A tyrosine on a β-strand, with a leucine and an isoleucine just before it, marks the binding site on the target, a DUF4907 domain-containing protein from Bacteroidaceae. The binder was a 72-residue minibinder. All structures and binding effects described here were inferred by computation, not observed experimentally.

Target sequence: MKQTHQASTGILLLMSLCLCFCTGRKMQDRQQLFTCSPFPTAQGYGYVILQGSDTLIYQPFIPAIGGRRTFPTETQAKNTGQLVVQKLSEGKSPTLTREEVQNCLNKNSH

Starting binder sequence: QMPELAESLGLEDAQILRLGNTLFYTRLDEENNPELAGSVRVEDGRIVERRLYSREEREEVWKEIMEEIRSR

In silico complex, binder last:
Amino acid sequence: MKQTHQASTGILLLMSLCLCFCTGRKMQDRQQLFTCSPFPTAQGYGYVILQGSDTLIYQPFIPAIGGRRTFPTETQAKNTGQLVVQKLSEGKSPTLTREEVQNCLNKNSH
Amino acid sequence: QMPELAESLGLEDAQILRLGNTLFYTRLDEENNPELAGSVRVEDGRIVERRLYSREEREEVWKEIMEEIRSR
């Protein structure tokens, strides 16, 4: 006796629908507390980024502009490091482009 | 110490990222944007391994770094 082929069609449709809805991207609850601590250097300020109690990033100079230049003020270092914290909290790379750095530095001008 | 590492590696824009005993560091590319340059592994206060990353390796190494950060 010949069997029906209806089951194969239904299974394929369900599998296609499942592939279209990728859910369950829940991040496991972990220590996600990133913080920025500015610190004084000989010529200005830098920052460190902590993950919980661990030092994750050490940034003594202004990133992305070269020349081993330090932040002139503690506020500028903190504002720039806070952008790094924001990126890490979003699961992004902690590197900053020159434009991002320049924007952080210019905030204090206006 | 991290300031001494930055000086010994000659970094102009020293970002040092620490994961366990491994320190990753950046350098500036031709457009003055930070790019992952290499890493050192430190044991008992000594550098026991040095790695330099090619342009082709950087994206994958960054993915591994970010996954480690997220898993902690």

Initially, the binder's first strand (Ile16 to Arg18) paired with the target strand bearing Leu56, Ile57 and Tyr58, while its second helix lay against target Phe34, Leu56 and the loop from Gly91 to Thr95. Each variant was built on, and compared with, the best design so far, termed the parent sequence. Substitutions always refer to the binder.

## Variant 1

Asp13Leu + Met66Trp gave a much poorer predicted binder. In its loop, Leu13 packed on target Phe61 and Arg68, where aspartate had made only glancing contacts. Helical position 66 went from touching target Gly91 and Lys92 to covering Leu88 and Lys92 through Pro94. Binder Trp62 lost target Pro94, suggesting crowding by the new indole, and binder Asn33 lost its hydrogen bond to the target Arg98 backbone.

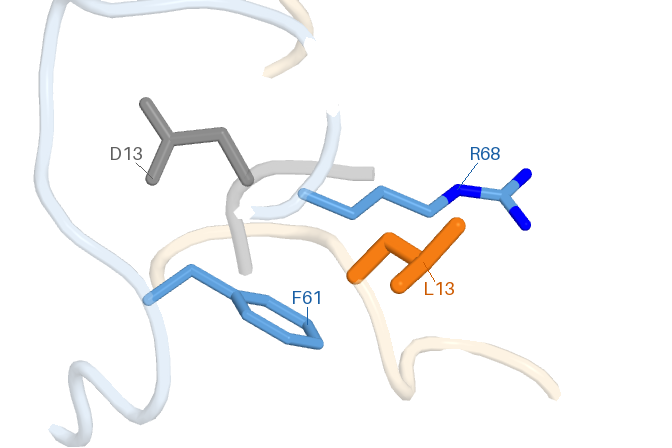
Asp13Leu near target Phe61 and Arg68, with the old binder overlaid on the new pose (old side chain gray, new orange, target blue). Here and below, any dashes link polar atoms that lie close in one sampled model; the text goes by what most predictions agree on, which may be fewer bonds.

## Variant 2

With Leu11Pro + Ile69Met, the modelled interface deteriorated. Loop residue Leu11 had grazed target Arg68, and proline made no stable contact. In the second helix, Met69 kept target Leu56 and reached Leu88 but gave up Phe34, which branched isoleucine may fit better.

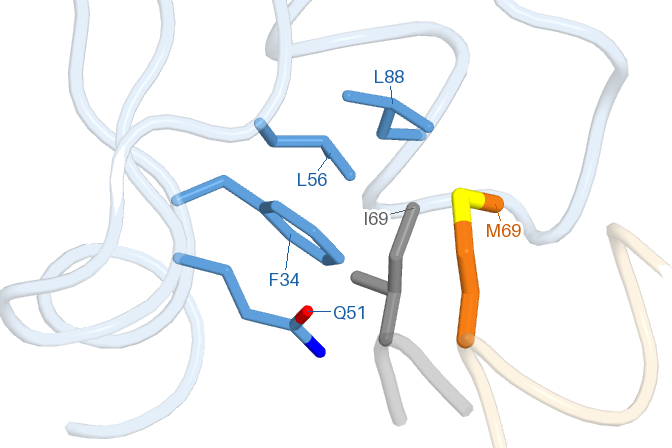
Ile69Met with target Phe34, Gln51, Leu56 and Leu88.

## Variant 3

Ala14Leu + Asn33Ser left predicted binding essentially unchanged. Loop position 14, previously peripheral, gained a backbone hydrogen bond to target Gln59, while the shorter Ser33 in the third strand lost the bond to target Arg98. These effects may have cancelled, or both may have been minor.

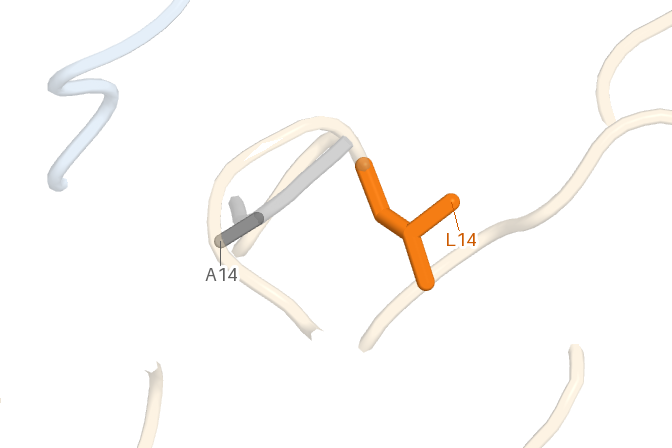
Ala14Leu, with no target residue close enough to be drawn.

## Variant 4

Asp13Leu + Leu28Trp was predicted to destabilize the complex. Leu13 only brushed target Phe61, and Trp28 in the second strand packed on target Ala64 as leucine had. The extra hydrophobic bulk found no new partner, and binder Asn33 lost its bond to target Arg98.

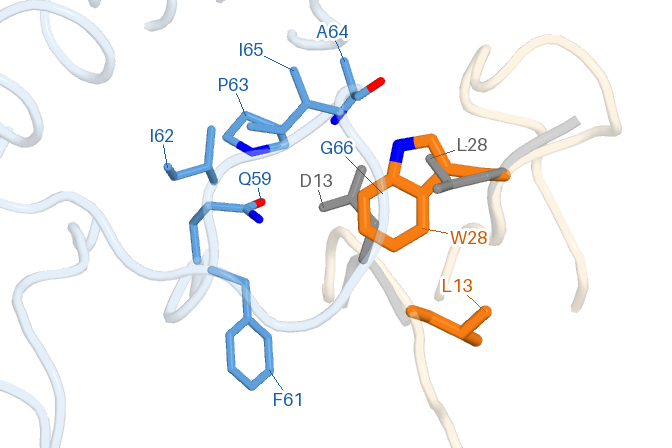
Asp13Leu + Leu28Trp beside target Gln59 and Phe61 through Gly66.

## Variant 5

Glu12Gln + Arg72Leu was a poorer predicted binder. Loop position 12 remained marginal, but uncharged Leu72 could not keep the C-terminal salt bridge to target Asp54, a plausible cause. Binder Arg18 also lost its hydrogen bond to the target Thr55 backbone.

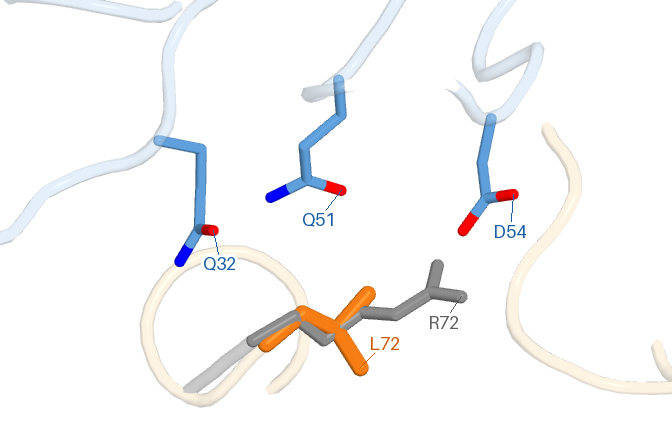
Arg72Leu with target Gln32, Gln51 and Asp54.

## Variant 6

The modelled interface deteriorated with Ile69Leu + Arg72Tyr. Leu69 retained target Leu56 but not Phe34, and Tyr72 traded the salt bridge with target Asp54 for a faint contact with Gln51. Either loss could have been responsible.

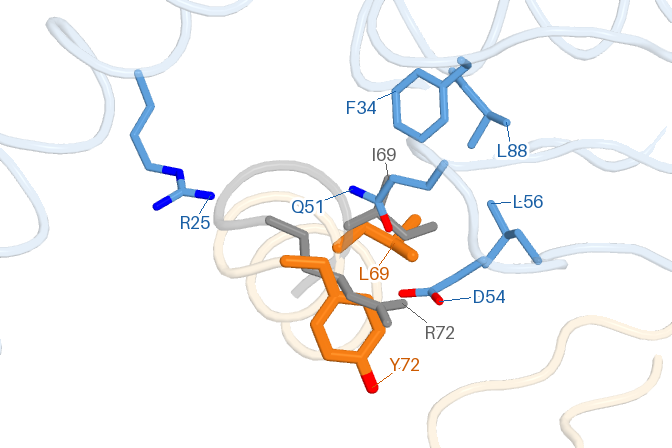
Ile69Leu + Arg72Tyr with target residues including Phe34, Asp54 and Leu56.

## Variant 7

Leu17Arg + Leu19Met was predicted to destabilize the complex severely. No reliable binding pose emerged, so new contacts could not be assigned. Leu17 had packed on target Leu56 and Ile57, whereas Leu19, in the same strand, had hardly reached Leu56. Placing a charge against this hydrophobic patch was the likelier problem.

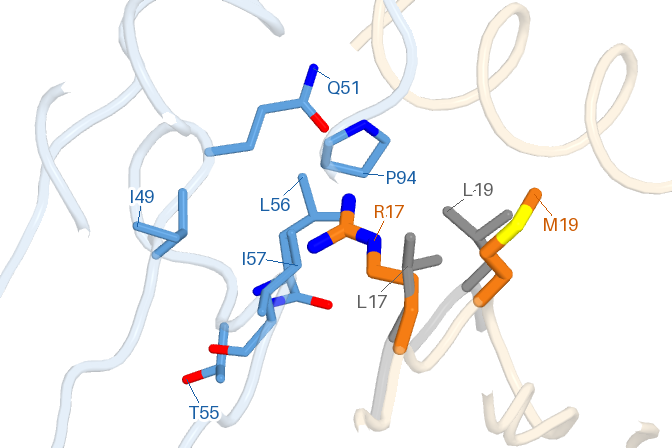
Leu17Arg + Leu19Met overlaid on the earlier design's pose, near target residues including Leu56 and Ile57.

## Variant 8

Ile69Thr alone made a poorer predicted binder. Threonine preserved the backbone hydrogen bond to target Gln51 and the contact with Leu56 but, like methionine and leucine, lost Phe34. Binder contacts with target Ala64 and Arg98 also lapsed. Branching alone evidently did not suffice, and isoleucine's larger nonpolar shape probably mattered.

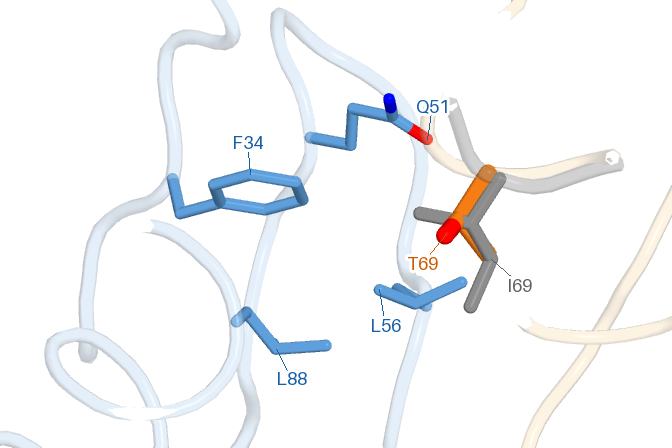
Ile69Thr with target Phe34, Gln51, Leu56 and Leu88.

## Variant 9

Leu28Phe was predicted to destabilize the complex. The ring packed only on target Ala64, like leucine, and binder Asn33 lost its bond to target Arg98. As with tryptophan, an aromatic here may have disturbed the neighbouring strand without adding useful packing.

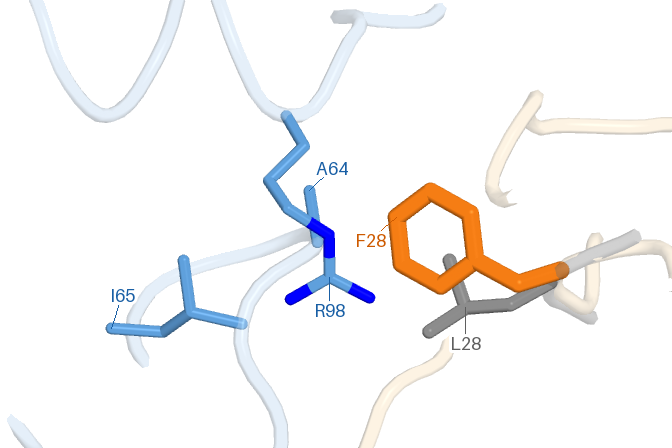
Leu28Phe near target Ala64, Ile65 and Arg98, with the old binder overlaid on the new pose.

## Variant 10

With Leu11Thr, the modelled interface improved, and this variant became the parent sequence. The contacts did not explain why: Thr11 had no lasting target partner, and although binder Arg72 gained target Gln51, contacts with target Thr95 and Arg98 disappeared. A small polar residue may simply suit this loop better.

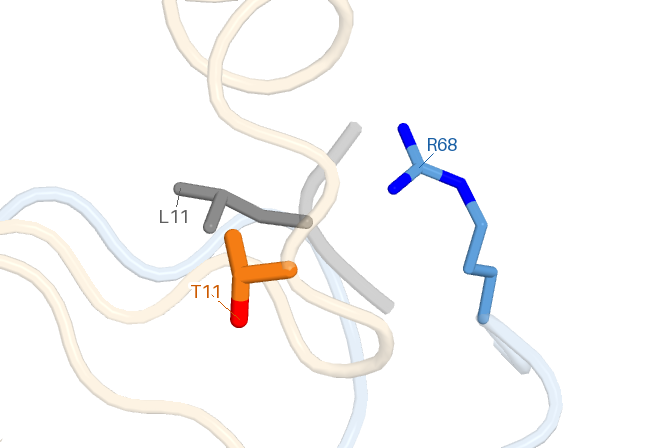
Leu11Thr near target Arg68.

## Variant 11

Asn32Trp + Ile69Met yielded a poorer predicted binder. Trp32 in the third strand packed on target Ile65, Gly66 and Arg98, where asparagine had been peripheral. Met69 again exchanged target Phe34 for Leu88, a loss that may have outweighed the added packing.

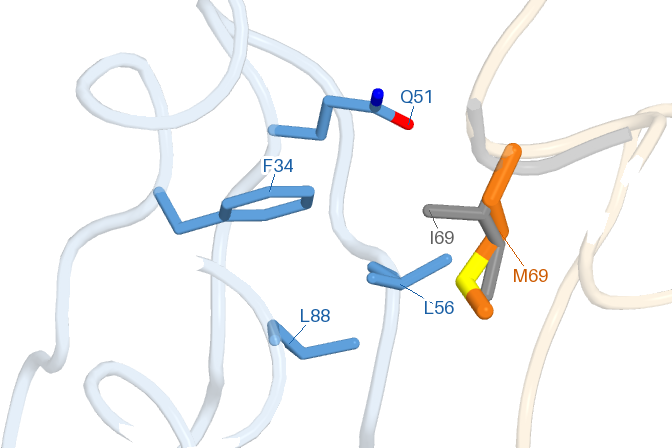
Ile69Met beside target Phe34, Gln51, Leu56 and Leu88.

## Variant 12

Met2Leu + Gln15Met was predicted to stabilize the complex and was carried forward. Position 2, in the first helix, stayed on target Tyr58. Loop residue Gln15 had only skimmed the parent's interface, whereas Met15 packed on target Ile57 and Pro94, nonpolar partners suited to a flexible hydrophobic chain. Binder Glu12 also gained a hydrogen bond to the target Gly67 backbone. Neither substitution was tested alone.

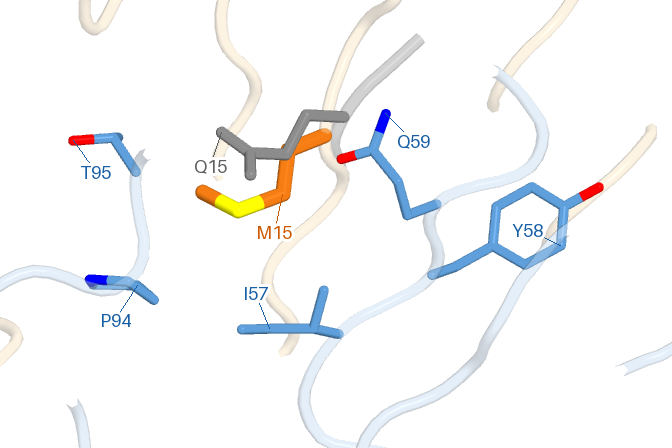
Gln15Met with target Ile57, Tyr58, Gln59, Pro94 and Thr95.

## Variant 13

With Glu12Asp + Leu17Arg, the modelled interface deteriorated sharply. The shorter Asp12 touched target Arg68 but lost the bond to Gly67. Arg17 formed a backbone hydrogen bond with target Leu56 but surrendered leucine's packing on Leu56 and Ile57, and binder Met15 left target Ile57 and Pro94. Together with variant 7, this suggested that position 17 needed a nonpolar side chain.

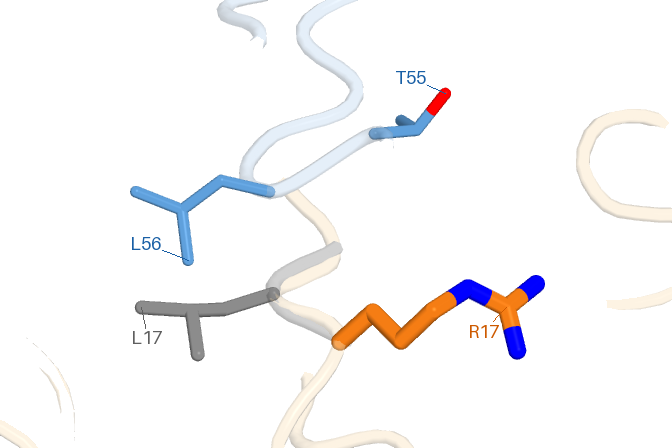
Leu17Arg near target Thr55 and Leu56, with the old binder overlaid on the new pose.

## Variant 14

Met15Phe + Met66Tyr was neither a better nor a poorer predicted binder. Phe15 kept target Ile57 and exchanged Pro94 for Gln59. Position 66 shifted from target Lys92 and Ser93 to Ser93 and Pro94, adding a hydrogen bond to the serine. The rings apparently redistributed contacts without net benefit.

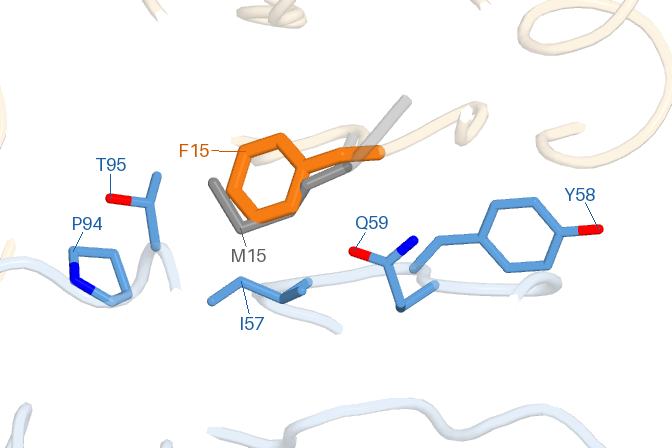
Met15Phe with target Ile57, Tyr58, Gln59, Pro94 and Thr95.

## Variant 15

Asn32Tyr left the modelled interface about as favourable as before. Tyrosine packed on target Arg98, which asparagine had merely brushed, but this additional contact seemed to count for little.

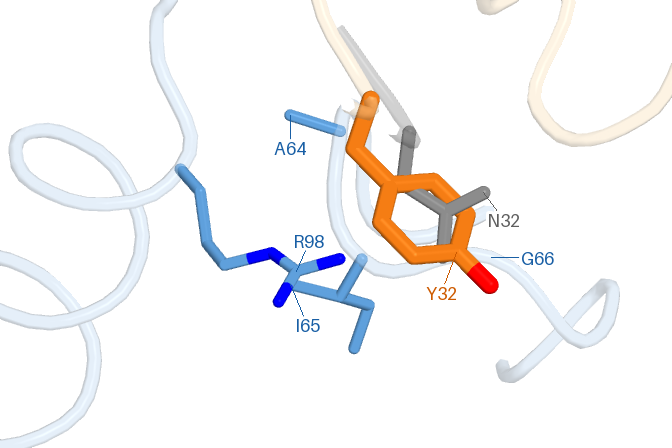
Asn32Tyr with target Ala64, Ile65, Gly66 and Arg98.

## Variant 16

Leu2Met + Ala14Pro was a better predicted binder and was retained. The restored Met2 still packed on target Tyr58, and Pro14, like alanine, only grazed target Tyr58 through Pro60. Binder Pro34 gained target Leu96. Proline may have stiffened the loop preceding the paired strand, but the contacts offered little explanation and the substitutions were not separated.

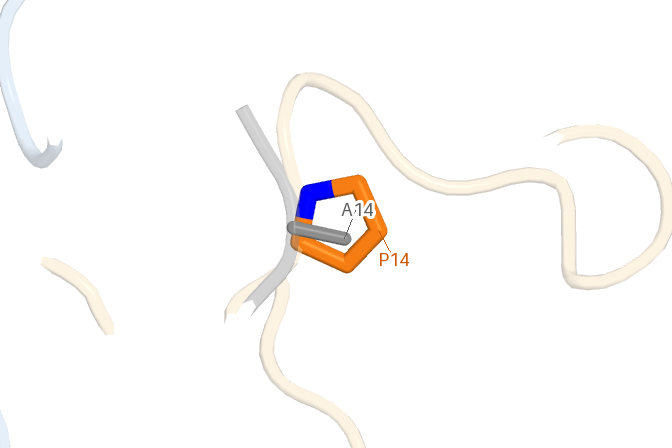
Ala14Pro, with no target residue near enough to be shown.

## Final design and target preferences

Variant 16 was the best design overall. It differed from the start by Leu11Thr + Ala14Pro + Gln15Met and was a much better predicted binder, with a confidently modelled interface.

Final binder sequence: QMPELAESLGTEDPMILRLGNTLFYTRLDEENNPELAGSVRVEDGRIVERRLYSREEREEVWKEIMEEIRSR

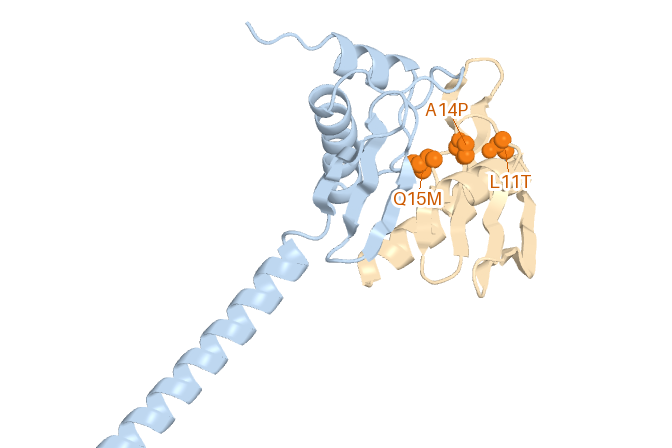
The final complex, with the target pale blue, the binder pale orange and side chains that differ from the start as orange spheres.

The predictions favoured backbone pairing of binder Ile16 and Arg18 with target Tyr58 and Leu56, surrounded by nonpolar side chains: Met2 on target Tyr58, Met15 on Ile57 and Pro94, and Leu17 on Leu56 and Ile57. In the second helix, Trp62 covered target Pro94 and Thr95, and only isoleucine, of the residues tried at position 69, spanned target Phe34 and Leu56. The preferred binder loop held Thr11 and Pro14 and kept its acidic residues, with Glu12 and Asp13 bonding to the target backbone at Gly67, and Glu7 nearby pairing with target Arg68.

The predictions argued against arginine at binder position 17, aromatics at 28 and replacement of Ile69. Less certainly, because other substitutions accompanied them, they disfavoured leucine at 13, tryptophan at 66 and loss of Arg72, although its salt bridge was not evident in the final model. Overall, they favoured a close nonpolar fit around the target's Leu56 to Tyr58 strand over added bulk at the periphery.